Client: The target is a SUF system FeS cluster assembly SufBD core domain-containing protein from Candidatus Woykebacteria. How does my 80-residue minibinder sit on it?

Target: MNYLLTDAKDNLELRVTKNQKHYVLEKLLDYDKEVTSSTKIVIEENGEVYYFLLLSGGSQVSKSIEIVLKGDFSKATILGVYLGEKDQKYHLRVVSNHQGSDSRALTWINGVLYGQSSSNFDGMVKIDSGLHRVNSYLANHVLILGDEASANAIPSLEIESDDVKCSHEATVGQVGDAEMFYLQSRGLTADQAEKLLTQGFFESVTSKIENKEFRLKVSEFMERNSKDVISNKITQ

Starting binder: MKRYRIIVEGKNGVKDEMQIATKDAKKAIKLAMKIAKQSNKKLKELLDGDSFEPLINEKGELVFDKKYEGKNYTVTVEEI

Predicted structure:
């Protein structure tokens, strides 16, 4: 397995050569004051990247991720979870840039926000002209648990080809009283119920990791940081 | 290219919001409708079977800040 582990505060440039598969885990779990970083991954013909972003650190984080599907039949799976506490601010920009025909991108990043933390998710799908059979999916789902927490997630699209299948989901929601009541009727405190909801919300993303070895590596970091309410239910 | 905020909302309260950059405002709306159908089955059901034509002035420019009314949906378009 071509596996790369990096700190999300560092810049990353990666080229996935023809027919290669790369697995990339970027993490930021330790508190820093301000983080600004960029990641660019260029995928050649029949290349594939499986990417996971794990964020629970940083007081203010601006992270830009560009996945360039340069070659025909290139594929990207871009997954991630982020946890906001206190007054943390996340500004995430994720671009799937389709330059090859038959290219495929899946972006699915979930956030959970406590306290007065905030996130701004700027997801973009760019599709060049003259391409055929392009498939792109972009999702950002945010669970608001803090009374003063907030999120904004509106997908942006720059599409110059007609033969495309493009869809998106962007939701910001709070847990309902019925869900909280159900969990508390099972003997959980409000804090315990929120942690369980957070774990389940993140598990919906980590369950999309198809490669067993890569899933175990992501799970290992999430289990080490269980106090940060990041999911511990990644398949072992 | 110009960037548009487009909101597609069904009478059942389901809505889809997106920003689209294209060269042509009419193309932006057409693409937004296609993507809304691909993204939400309930919106697709409300949008299918009804024709939508964006309002274009004599200069071929989109009429901004306007809500367009379809049979079972609305479309709001704003240049940003």
């Amino acid at each position: 397995m071509n596996y790369l582990l990096t700190d999300a505060k560092d810049n990353l440039e990666l080229r996935v050569t023809k027919n290669q598969k790369h697995y990339v885990l970027e993490k930021l779990l330790d508190y820093d004051k301000e983080v600004t970083s960029s990641t660019k991954i260029v995928i050649e013909e029949n290349g594939e990247v499986y990417y996971f972003l794990l964020l629970s650190g940083g007081s203010q984080v601006s992270k830009s991720i560009e996945i360039v599907l340069k070659g025909d039949f290139s594929k990207a799976t871009i997954l991630g979870v982020y946890l906001g506490e206190k007054d943390q601010k996340y500004h995430l920009r994720v671009v799937s840039n389709h330059q090859g025909s038959d290219s495929r991108a899946l972006t699915w990043i979930n956030g959970v926000l406590y306290g007065q933390s905030s996130s701004n998710f700027d997801g973009m799908v760019k599709i060049d002209s003259g391409l055929h059979r392009v498939n792109s999916y972009l999702a950002n789902h945010v669970l608001i648990l803090g009374d003063e927490a907030s999120a904004n997630a509106i997908p942006s699209l720059e599409i110059e080809s007609d033969d495309v299948k493009c869809s998106h989901e962007a939701t910001v929601g709070q847990v309902g009283d019925a869900e909280m009541f159900y969990l508390q009727s099972r003997g959980l405190t409000a804090d315990q119920a929120e942690k369980l909801l957070t774990q389940g919300f993140f598990e919906s993303v980590t369950s999309k990791i198809e490669n067993k070895e890569f899933r175990l590596k992501v799970s290992e970091f999430m289990e080490r940081n269980s106090k940060d309410v990041i999911s511990n239910k990644i398949t072992q | 290219m110009k960037r548009y905020r487009i909101i597609v909302e069904g009478k059942n309260g389901v809505k889809d919001e997106m920003q689209i950059a294209t060269k042509d405002a009419k193309k932006a709306i057409k693409l937004a409708m296609k993507i809304a159908k691909q993204s939400n089955k309930k919106l697709k059901e409300l949008l299918d079977g009804d024709s939508f034509e964006p309002l274009i002035n004599e200069k071929g420019e989109l009429v901004f800040d306007k809500k367009y009314e379809g049979k079972n949906y609305t479309v709001t378009v704003e240049e940003i």

Consultant: Its second strand pairs with the target through backbone hydrogen bonds from Gln19 and Ala21. Binder Met18, Ile20 and Ile35 pack against target Leu157, while the first helix reaches along to target His168. Every structure and effect here is computed, by comparing modelled interfaces, rather than measured. Residues numbered up to 80 are the binder's, and higher ones are the target's.

Client: Each round edits the best design so far. Verdict on E17I/Q19F/I20Y?

Consultant: Predicted to be highly detrimental. The original strand residues contact Ile154 through Leu157, but the variant has no reliable placement. Bulky rings may disrupt the pairing.

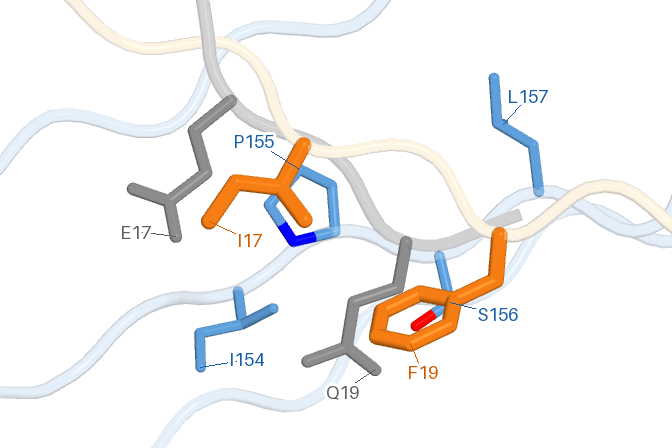
Q19F and E17I beside target Ile154 to Leu157, with old side chains gray, new ones orange and target residues blue. Dashes in these pictures mark polar contacts in a single prediction; the discussion ignores those that don't recur across predictions.

Client: How would the binder fare with M1K/K27R/Q38D?

Consultant: Likely better, so these carry forward. Met1 only packed against Glu160, whereas Lys1 forms salt bridges with Glu158 and Glu160, and Arg3 loses its own to Glu158. On the helix, Arg27 turns a glancing contact with Asp162 into a salt bridge and hydrogen-bonds to Ile159's backbone. Asp38 gives up a hydrogen bond to Cys166. Positive charges plausibly suit this acidic patch.

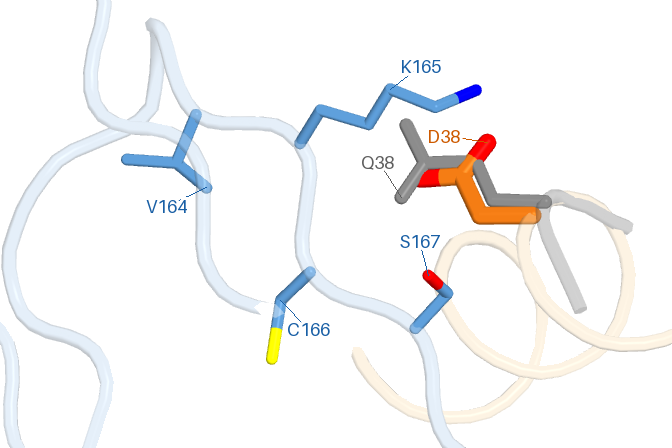
Q38D beside target Val164 to Ser167.

Client: Is R3Q/E17Q/R27K expected to enhance or reduce affinity?

Consultant: Expected to reduce it. Gln3 still grazes Ser156 and Gln17 keeps Ile154, but Lys27 holds neither of arginine's bonds, a possible cause.

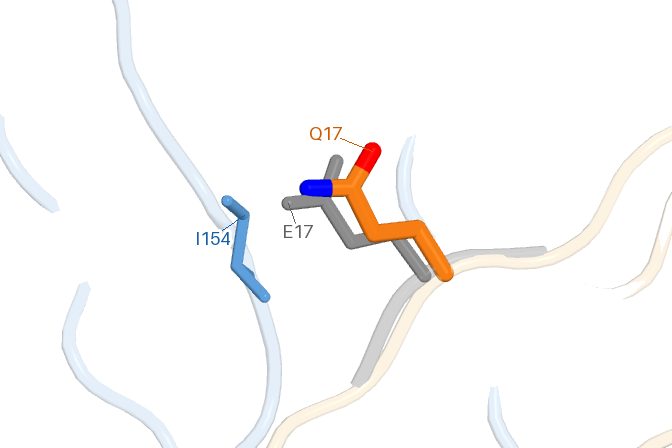
E17Q beside target Ile154.

Client: In what direction, if any, would Q19N/L47I move binding?

Consultant: Upward, by prediction, and both are kept. The shorter Asn19 preserves the backbone bonds to Pro155 and Leu157 and packs against Ser156, though Arg27 loses its bond to Ile159. Position 47, in the second helix, makes no lasting target contact either way, and the credit cannot be divided.

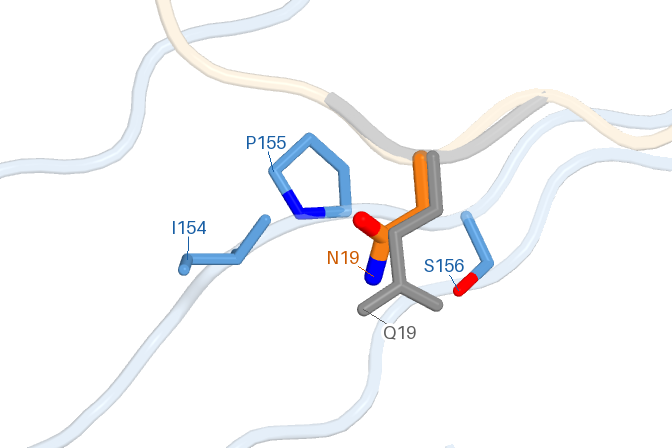
Q19N beside target Ile154 to Ser156.

Client: Should R5K/I20T/S39Q leave binding intact or change it?

Consultant: Change it, much for the worse, in the prediction. Arg5 only brushed Ile154, but Ile20 lay against Leu157, and Ser39 packed against Ser167 and bonded to His168's backbone. No dependable pose emerges, so the cause is uncertain.

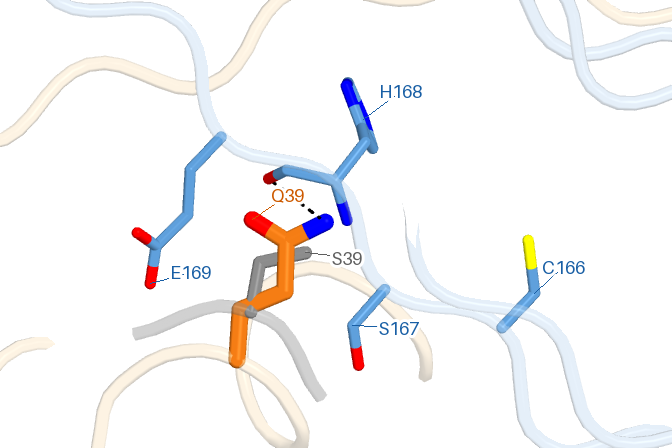
S39Q beside target Cys166 to Glu169.

Client: Does R27M/S39Y favor binding or disfavor it?

Consultant: It strongly disfavors predicted binding, leaving no trustworthy pose. Methionine cannot form the Asp162 salt bridge, and tyrosine may be too large for serine's place.

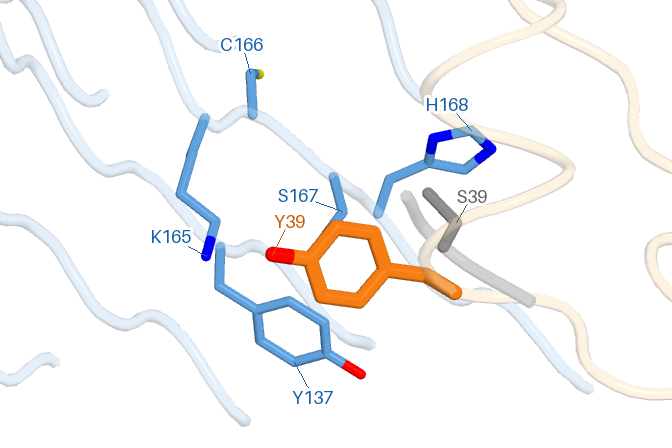
S39Y beside target Tyr137 and Lys165 to His168.

Client: Verdict on I20V/L31H?

Consultant: Computed to be very detrimental. The smaller Val20 hardly reaches Leu157. His31 keeps leucine's packing against Ile159 and adds a hydrogen bond to its backbone, which may not repay the loss of hydrophobic character.

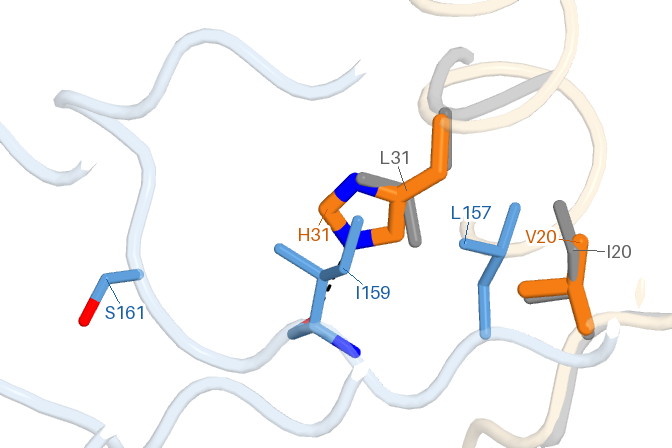
L31H and I20V beside target Leu157, Ile159 and Ser161.

Client: How would it fare with K1M/N19T?

Consultant: Likely far worse. Met1 forfeits both salt bridges, although Arg3 regains Glu158. Thr19 retains asparagine's contacts, while Met18 slips off His168 and Ser39 off Ser167. The missing charge is a reasonable suspect.

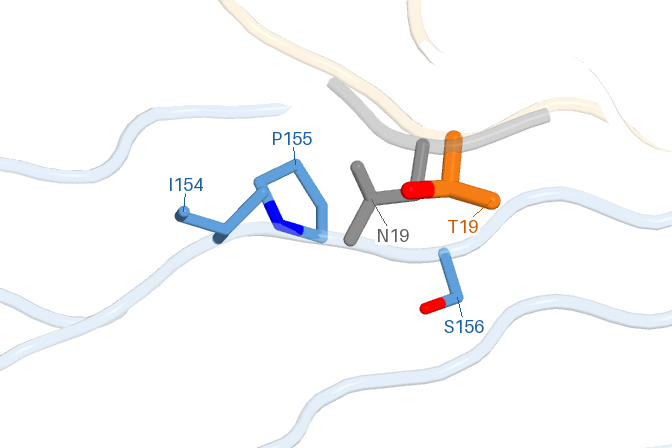
N19T beside target Ile154 to Ser156.

Client: Would R5Y/M18L enhance or reduce affinity?

Consultant: It is expected to reduce it. Tyr5 packs against Ile154, which arginine only skimmed, but Leu18 keeps just His168, and Ile20 also loses Leu157. Poorer cover of that leucine may outweigh the gain.

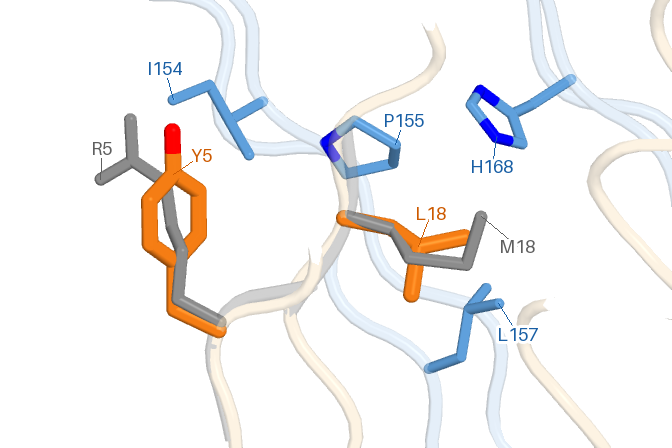
M18L and R5Y beside target Ile154, Pro155, Leu157 and His168.

Client: Which way would R27K/I35T move binding?

Consultant: Predicted binding stays about level, so the best design so far stands. Lys27 drops the Asp162 bridge, Thr35 keeps Leu157 but loses Cys166, and Met18 leaves Leu157. The contacts don't explain this tolerance, which suggests the bridge is dispensable here.

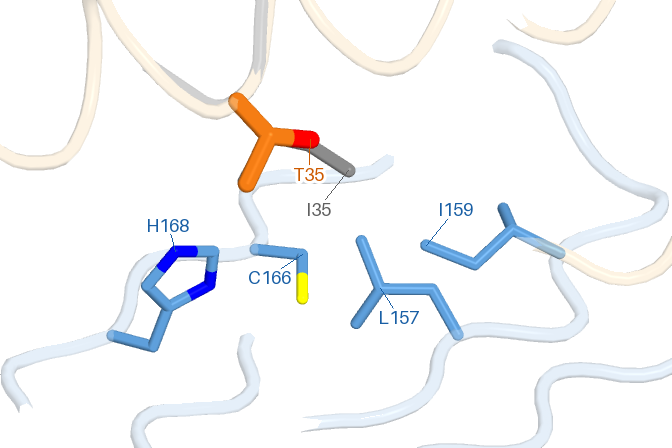
I35T beside target Leu157, Ile159, Cys166 and His168.

Client: Does M18I/N19L leave binding intact?

Consultant: No, it is predicted to become much worse. Ile18 adds Pro155 to methionine's contacts, Leu19 keeps asparagine's, and Ser39 shifts its packing from Ser167 to His168. Little here accounts for so large a drop.

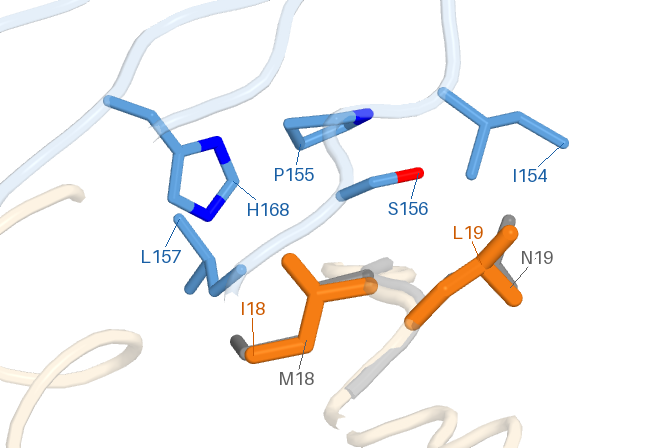
N19L and M18I beside target Ile154 to Leu157 and His168.

Client: Does K1E/M18K/D38Y favor binding?

Consultant: It heavily disfavors modelled binding, with no convincing pose. Glu1 may repel the glutamates that lysine paired with, and Lys18 brings charge to where methionine met Leu157. Asp38 had only skirted Lys165 to Ser167.

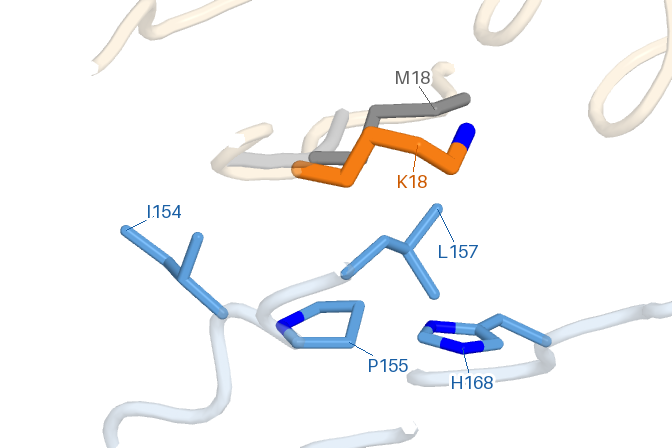
M18K beside target Ile154, Pro155, Leu157 and His168.

Client: Verdict on K1Y/D16Y/D38I?

Consultant: Predicted to be severely detrimental, and the placement is unreliable. The edits remove Lys1's charge, replace Asp16, which hydrogen-bonded to His168, and put a hydrophobic group at the lightly engaged position 38. Their effects cannot be separated.

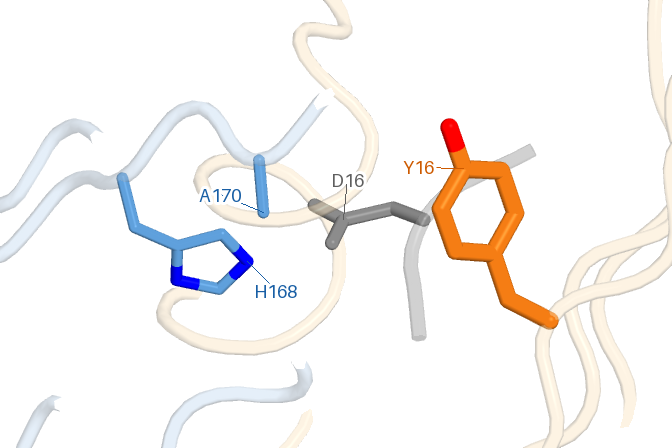
D16Y, with the variant laid onto the earlier design's pose, beside target His168 and Ala170.

Client: How would it fare with D16N/E17L?

Consultant: Likely on par, so neither is adopted. Asn16 keeps the hydrogen bond to His168, although it and Met18 stop packing there. Leu17 meets Ile154 as glutamate did. Neither negative charge appears essential.

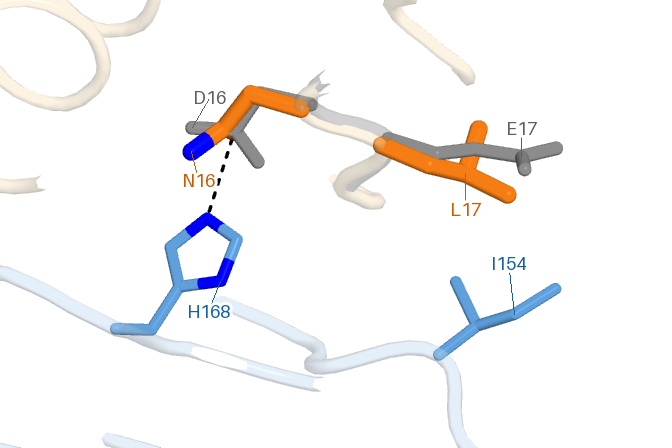
E17L and D16N beside target Ile154 and His168.

Client: Is K1M/S39T enhancing or reducing?

Consultant: Expected to be sharply reducing. Met1 merely grazes the two glutamates. Thr39 keeps the bond to His168's backbone but loses Ser167, and Arg27's renewed bond to Ile159 apparently fails to compensate.

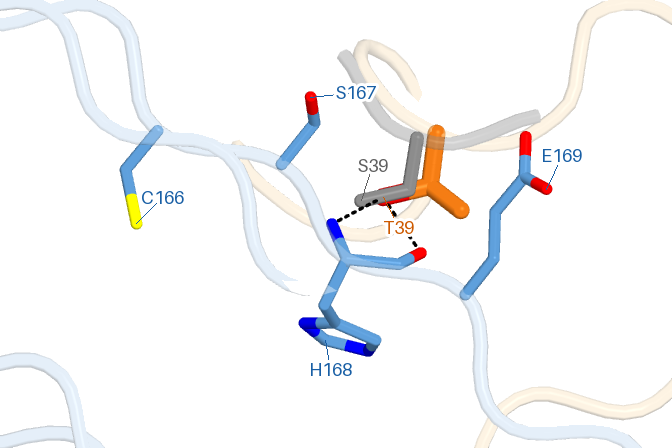
S39T beside target Cys166 to Glu169.

Client: In what direction would A21D/I35V move binding?

Consultant: Upward in the model, so both are kept. Asp21 retains alanine's backbone bond to Leu157 and its packing against Glu158, despite the like charges. Val35 still touches Leu157 and Cys166. Asn19 gains a hydrogen bond to Ser156, which may help, while Met18 loses Leu157. The contacts don't clearly explain the gain.

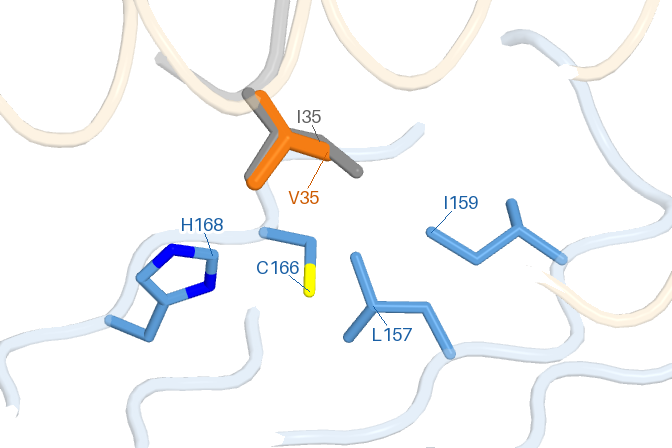
I35V beside target Leu157, Ile159, Cys166 and His168.

Client: Which design is best overall?

Consultant: The one carrying M1K/Q19N/A21D/K27R/I35V/Q38D/L47I. It is predicted to bind far better than the start, with a confidently modelled interface.

Final binder: KKRYRIIVEGKNGVKDEMNIDTKDAKRAIKLAMKVAKDSNKKLKELIDGDSFEPLINEKGELVFDKKYEGKNYTVTVEEI

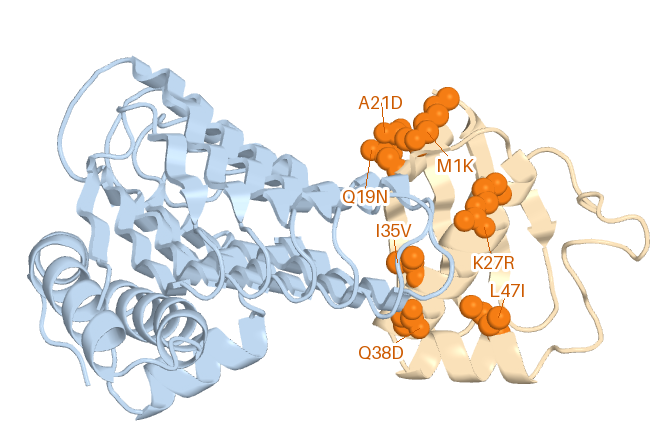
The final complex, with the target pale blue, the binder pale orange and side chains changed from the start as orange spheres.

Client: What does this target want from a binder?

Consultant: Edits always came in groups, so single-position preferences are inferences. The predictions favor a strand paired with Pro155 and Leu157 through positions 19 and 21, ideally with asparagine at 19. They favor hydrophobic Ile20, Leu31 and Val35 against Leu157, Ile159 and Cys166, and Lys1 facing Glu158 and Glu160. Arg27 suits Asp162 but seems less critical. Around His168, they favor Met18, a small Ser39 and a hydrogen-bonding aspartate or asparagine at 16.

They argue against removing position 1's positive charge, enlarging Ser39, or replacing Met18 or Ile20, since every variant doing so fared worse than the design it came from.